# Nanobody substitutions against a LytTR family regulator

The target is a LytTR family transcriptional regulator from Bacteroidota, possibly a single domain of it.

Target sequence: MEESPNNTLKPIVLKTSVGFIFYDYIEVIMCCADGNNTIVFTTLKESSVKILHRISYIEKKYQNEKFLRCHKSYMINLVYLEKLLVKTHQAQLKGGYTVPLSNDCWRKLRNLTETSI

Starting nanobody, numbered sequentially along the chain: QVQLVETGGGLVQTGGSLRLSCKASGRTGGIYATGWFRQAPGKERDFVAKIQVLTGITTYADSVKGRFTISRDNASNMVYLLMNNLKPEDTAVYYCAALLNVYGWLDRPEDASYWGQGTQVTVSS

Computed backbone of the complex, before any changes:
Amino acid sequence: MEESPNNTLKPIVLKTSVGFIFYDYIEVIMCCADGNNTIVFTTLKESSVKILHRISYIEKKYQNEKFLRCHKSYMINLVYLEKLLVKTHQAQLKGGYTVPLSNDCWRKLRNLTETSI
Amino acid sequence: QVQLVETGGGLVQTGGSLRLSCKASGRTGGIYATGWFRQAPGKERDFVAKIQVLTGITTYADSVKGRFTISRDNASNMVYLLMNNLKPEDTAVYYCAALLNVYGWLDRPEDASYWGQGTQVTVSS
């Protein structure tokens, strides 16, 4: 029972301009597309880092069930989901981040969380 | 409350196929993940496969990768486990499980919020 089948303990290895950086999934709060690159926001002291991969590459390589591609330009870690903002169709994450949700993602995520209020 | 009902179990020869179904009913809007576990005689209930409702991401135990496929029908709240190339070691009671916690993981039997009654799969030599 100690082995996890969903691979949540494997390090996330991302390419930067000066080398490679290693994260656990719990350290990643969200990702934001930046042209052909991705800005990764973390719980660490260096709270954002530019990664030399498209957001779609990161999404495909690290198919973690907590990572939700909630918008064409954003991927969030559901562990940090704090609030859904009804008027703006946005998610607010722990750490003060607010991201837009696609219409489809808004409806699905609202259904999961609305019944817990 | 959520109720889960499994169907599709039975007796099949080695190399055969079965498709298990899990129908969720009741207050199903909170289901974050649905999965399958199995319990062979004298053994503990072990993880087989799961599907996360939001993204459709699937996860499989190593012993079933490439042979089993989990899928979900959005319209019917049905979750399926297609089991191909069955082996005698796949013989077990198969249980559908649901997790209603968006922060949790459906990895171990104690993680499940709800269980079905189970359906017997027997693979003969």

All structures and binding outcomes here come from computation, and none has been measured.

## 1. L100R

Leu100, in the binder's CDR3, has no steady contact with the target. With arginine there, computed binding goes down. The complex cannot be modelled reliably, and contacts offer no explanation. The starting sequence remains the working design.

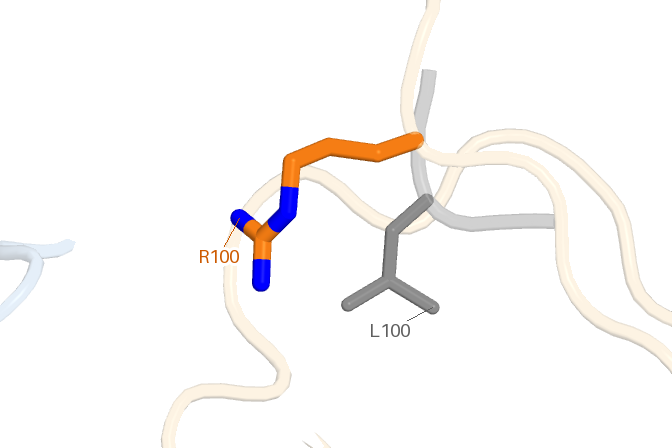
L100R has no target residue near enough to draw; close-ups show old side chains in gray, new ones in orange and target residues in blue. Each close-up shows one of several predicted models, with close polar atoms joined by dashes; the discussion ignores those that don't recur across predictions.

## 2. Y32V and E110R

Tyr32 in CDR1 hydrogen-bonds to the backbone of target Glu65 and rests against target Leu78 and Leu112. Glu110 in CDR3 makes no lasting contact. The predicted effect is negative, and the mutant's placement is uncertain. Valine may be too short to reach the leucines, but the charge reversal could also matter. Both substitutions are dropped.

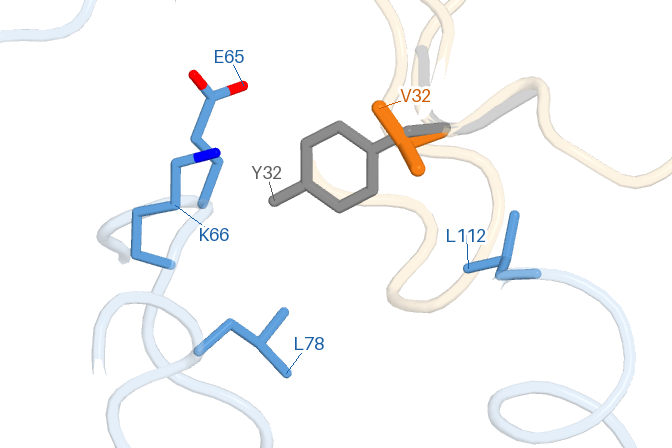
Y32V, overlaid on the earlier design's pose, with target Glu65, Lys66, Leu78 and Leu112.

## 3. W105L and D107T

In CDR3, Trp105 spreads across target Asn6, Thr8, Tyr25, Glu65 and Lys66, while Asp107 touches target Pro5 and hydrogen-bonds to Asn6. This pair is a predicted loss and is discarded. No dependable binding geometry emerges. Losing either the broad ring or the carboxylate could be responsible.

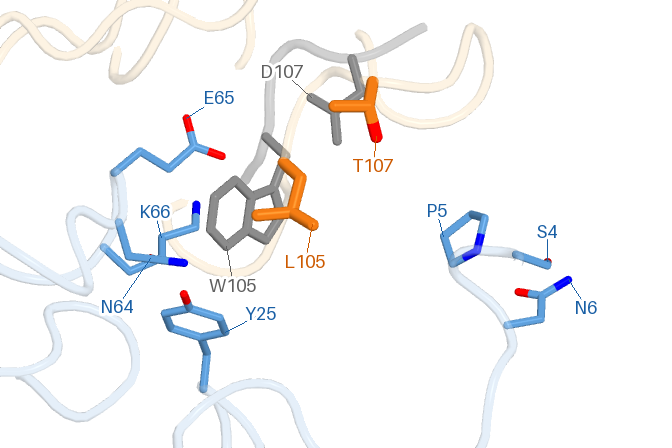
W105L and D107T, with target residues including Pro5, Asn6, Tyr25, Glu65 and Lys66.

## 4. G30Y and L106V

Gly30 in CDR1 grazes Leu112 and Thr115 on a target helix, and Leu106 in CDR3 has no steady partner. The mutant is a poorer predicted binder, with no clear placement, and is set aside. Tyrosine might crowd the helix, or valine might reshape CDR3.

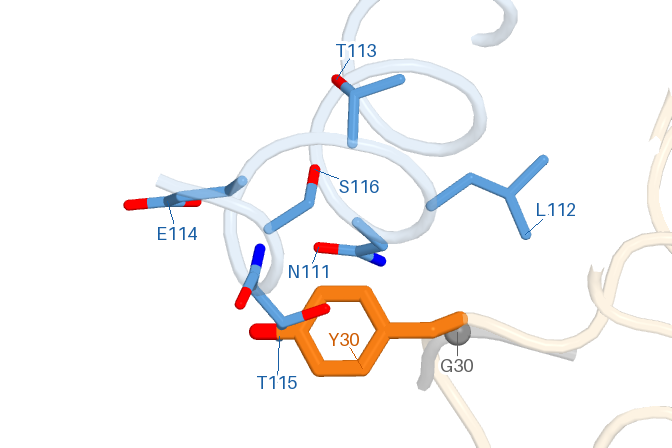
G30Y, overlaid on the earlier design's pose, with target Asn111 through Ser116.

## 5. L54F

Leu54 in CDR2 nestles among target Leu68, Lys108 and Leu112. Computed binding goes down with phenylalanine, and the model no longer settles on a pose. Both side chains are hydrophobic, so the site probably suits leucine's size and shape better than a rigid ring. Leu54 stays.

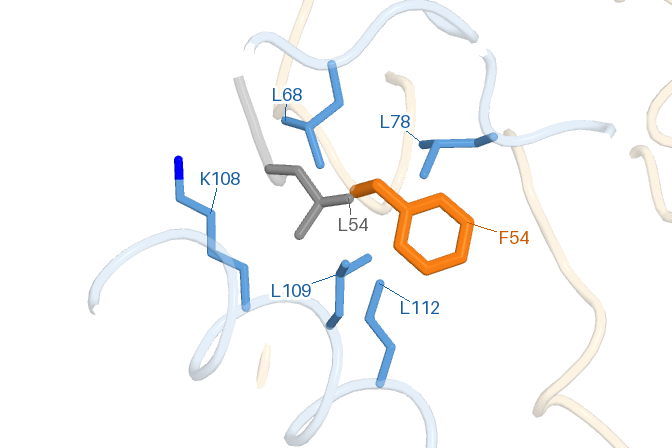
L54F, with target Leu68, Leu78, Lys108, Leu109 and Leu112.

## 6. I31M

Ile31 in CDR1 only brushes target Leu112. Methionine brings a predicted loss and an unreliable complex. So light a contact explains little, although branched isoleucine may help hold the loop's shape. It is retained.

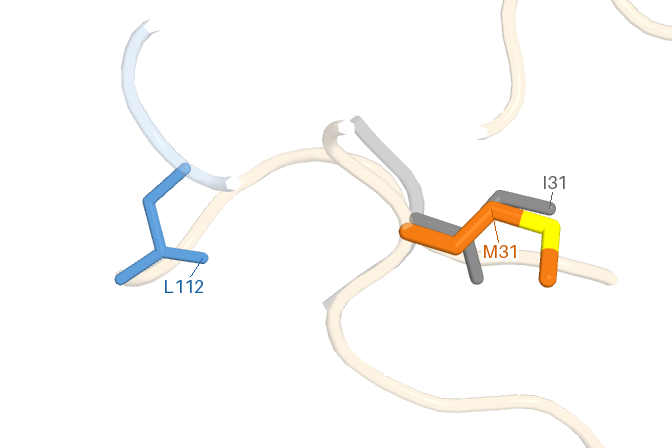
I31M, with target Leu112.

## 7. Y103K and D111N

Tyr103 in CDR3 leans on target Val79 and hydrogen-bonds to the backbone of Leu81. Binder Asp111, also in CDR3, has no steady contact. The predicted effect is positive, and this mutant becomes the working design.

Lys103 keeps both interactions and also lies against Leu81, plausibly because lysine offers a greasy stem with a polar tip. Binder Asn111 makes no lasting contact. Elsewhere, binder Tyr32 gains contact with target Lys66, Ile57 with Glu65, and Val102 with Leu112. Framework residues Phe47 and Thr59 leave target Pro5, and binder Asp62 no longer sits near the like charge of target Glu3. The gain may reflect this wider adjustment and cannot be assigned to either substitution.

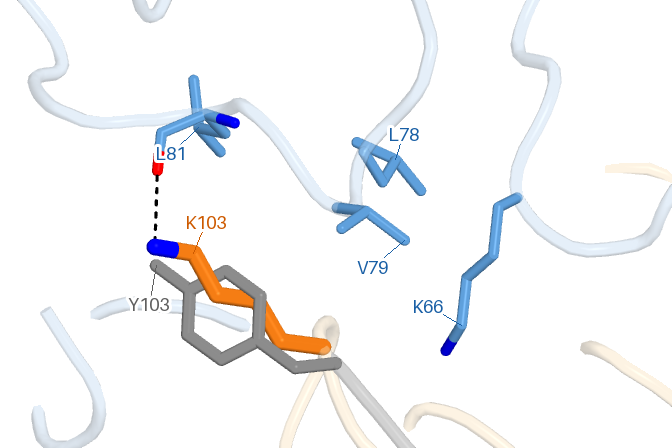
Y103K, with target Lys66, Leu78, Val79 and Leu81.

## 8. Y32F

Binder Tyr32 now touches target Lys66, Leu78 and Leu112, and still hydrogen-bonds to the Glu65 backbone. Removing its hydroxyl leaves computed binding about the same. Phe32 keeps the packing without the hydrogen bond, and binder Ile57 loses contact with Glu65. The ring seems to matter more than the hydroxyl. The working design keeps tyrosine.

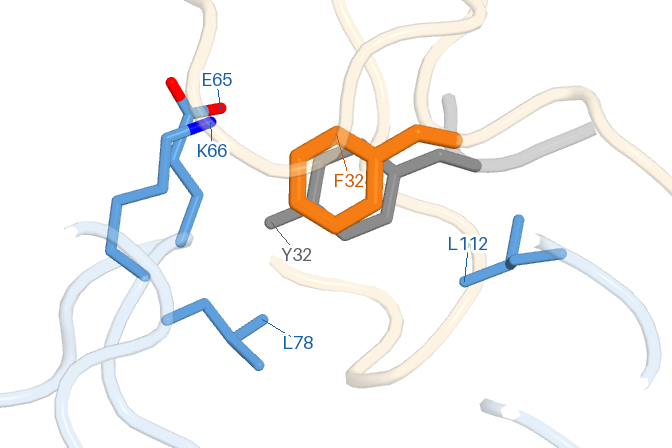
Y32F, with target Glu65, Lys66, Leu78 and Leu112.

## 9. G30S and K103L

Binder Gly30 skims target Asn111 and Leu112, while Lys103 lies against target Val79 and Leu81 and bonds to the latter's backbone. The result is a large predicted loss, with no trustworthy pose. Leucine lacks lysine's reach and polar tip, and serine may restrict CDR1, but their effects cannot be separated. Neither is kept.

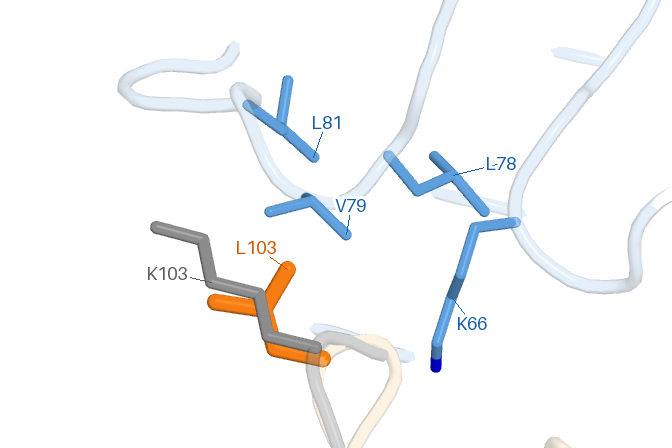
K103L, with target Lys66, Leu78, Val79 and Leu81.

## 10. V102A

Val102 in CDR3 hydrogen-bonds through its backbone to target Lys66, and its side chain meets target Leu112 and Thr113. Computed binding goes down sharply with alanine, and the pose becomes uncertain. Alanine could still form the backbone bond, so the likely cost is lost hydrophobic packing. Valine stays.

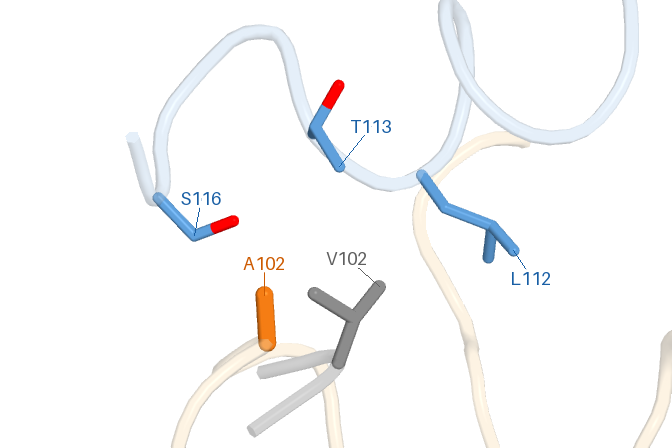
V102A, overlaid on the earlier design's pose, with target Leu112, Thr113 and Ser116.

## 11. I57F

Ile57 in CDR2 lies along the target loop at Gln63, Asn64 and Glu65. The phenylalanine mutant is a better predicted binder and becomes the working design. Phe57 touches the same residues, so no new partner explains the gain. Its flat ring may simply cover this loop more fully.

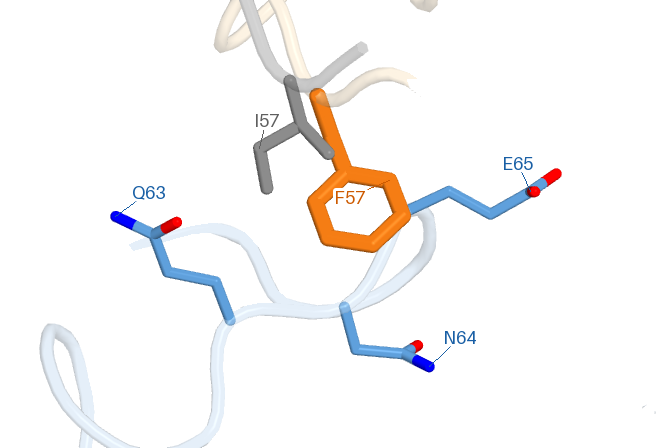
I57F, with target Gln63, Asn64 and Glu65.

## 12. Y32D

Binder Tyr32 still bridges the target's Glu65 backbone and Lys66 to Leu78 and Leu112. With aspartate, the predicted effect is strongly negative, and no convincing complex forms in the model. The substitution removes the ring and would put a negative charge beside leucines and the acidic Glu65, probably a poor match on both counts. It is rejected.

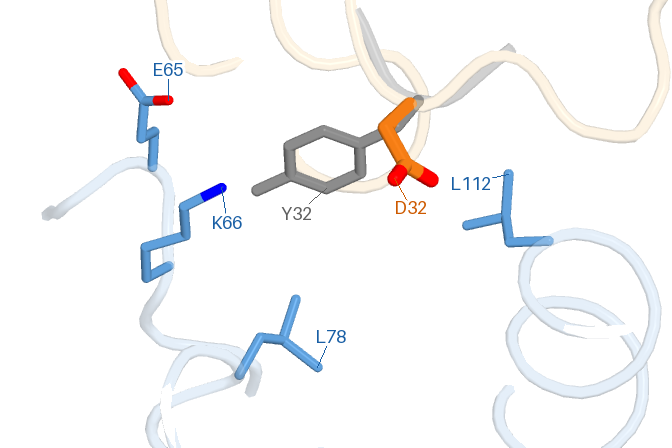
Y32D, overlaid on the earlier design's pose, with target Glu65, Lys66, Leu78 and Leu112.

## 13. Y32F and G56D

Binder Tyr32 has the same contacts as before, and Gly56 in CDR2 has no steady target partner. Computed binding goes up, and both substitutions enter the working design.

Phe32 gives up the hydrogen bond and the Lys66 contact but sits against target Glu65, Leu78 and Leu112. Binder Lys50 adds packing to its salt bridge with Glu65, while Asp56 makes no lasting contact. Y32F alone was neutral, which hints at an indirect role for Asp56. That comparison preceded I57F, however, so the credit is uncertain.

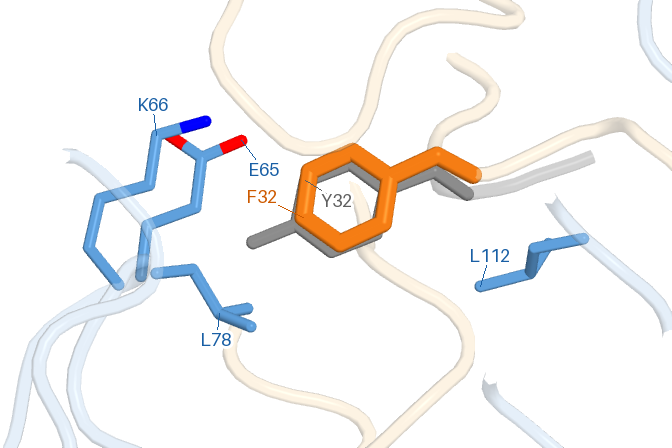
Y32F, with target Glu65, Lys66, Leu78 and Leu112.

## 14. G30S and R108E

Binder Gly30 lightly touches target Asn111, Leu112 and Thr115, and Arg108 in CDR3 forms a salt bridge with target Glu2. The pair gives a predicted loss and is not carried forward. Ser30 still grazes Asn111 and Leu112, but Glu108 has no steady partner. The broken salt bridge is a plausible cause, although serine may contribute.

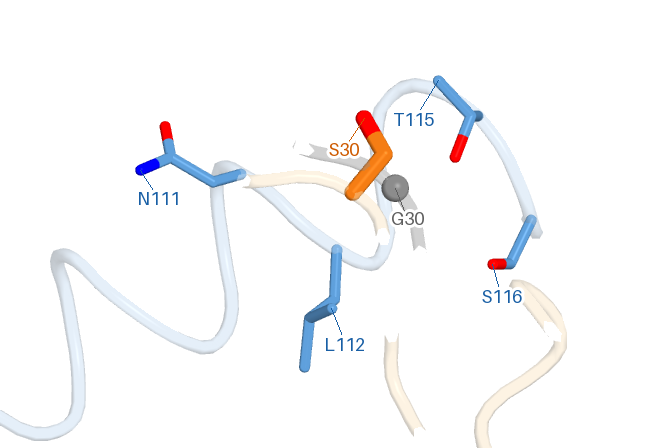
G30S, with target Asn111, Leu112, Thr115 and Ser116.

## 15. G30N and K103I

Binder Gly30 lies at the edge of the same helix, and Lys103 touches target Val79 and bonds to the Leu81 backbone. This mutant is a much poorer predicted binder and is discarded. Asn30 gains packing and a hydrogen bond with target Thr115, but Ile103 loses the Leu81 bond and only skims Lys66, Leu78 and Val79. Together with K103L, this suggests that position 103 needs length and a polar tip, though both mutants also changed Gly30.

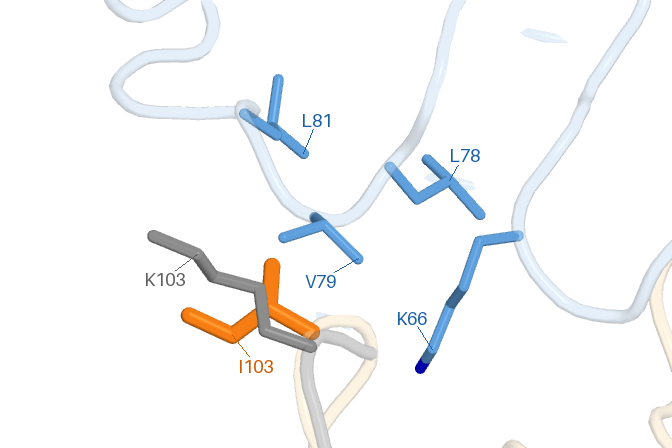
K103I, with target Lys66, Leu78, Val79 and Leu81.

## The resulting design

The best design is mutant 13, which carries Y32F, G56D, I57F, Y103K and D111N. It is a far better predicted binder than the start, and its modelled interface is moderately confident.

Final sequence: QVQLVETGGGLVQTGGSLRLSCKASGRTGGIFATGWFRQAPGKERDFVAKIQVLTDFTTYADSVKGRFTISRDNASNMVYLLMNNLKPEDTAVYYCAALLNVKGWLDRPENASYWGQGTQVTVSS

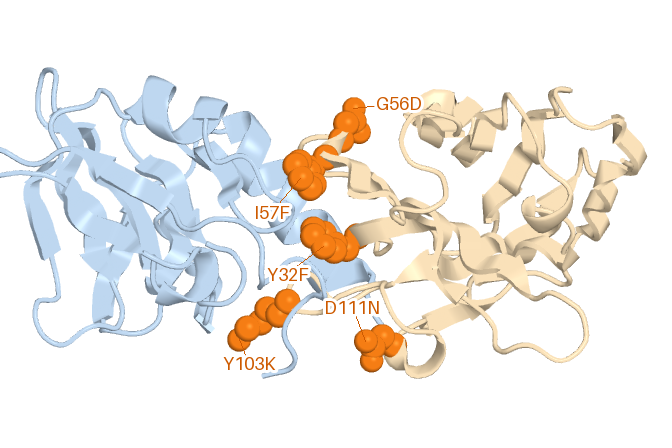
The whole final complex, with the target in pale blue, the binder in pale orange and side chains that differ from the start as orange spheres.

## What this target wants

The predictions favor well-fitted hydrophobic side chains around target Leu112: an aromatic ring at binder position 32, leucine at 54 and valine at 102. Along target Gln63 to Glu65, they prefer phenylalanine to isoleucine at binder position 57.

Polar contacts complete the modelled interface. Binder Lys50 and Gln52 engage target Glu65, and the backbones of Val102 and Gly104 bond to target Lys66, which Trp105 also covers. A long, polar-tipped residue at binder position 103 reaches the target's Leu81 backbone, and binder Arg108 pairs with target Glu2.

The predictions disfavor aspartate at binder position 32, a ring at 54 and alanine at 102, as well as L100R and I31M despite little or no contact there. Evidence from paired substitutions argues more tentatively against valine at 32, leucine or isoleucine at 103, an acid at 108, and replacing Gly30, Trp105 or Asp107.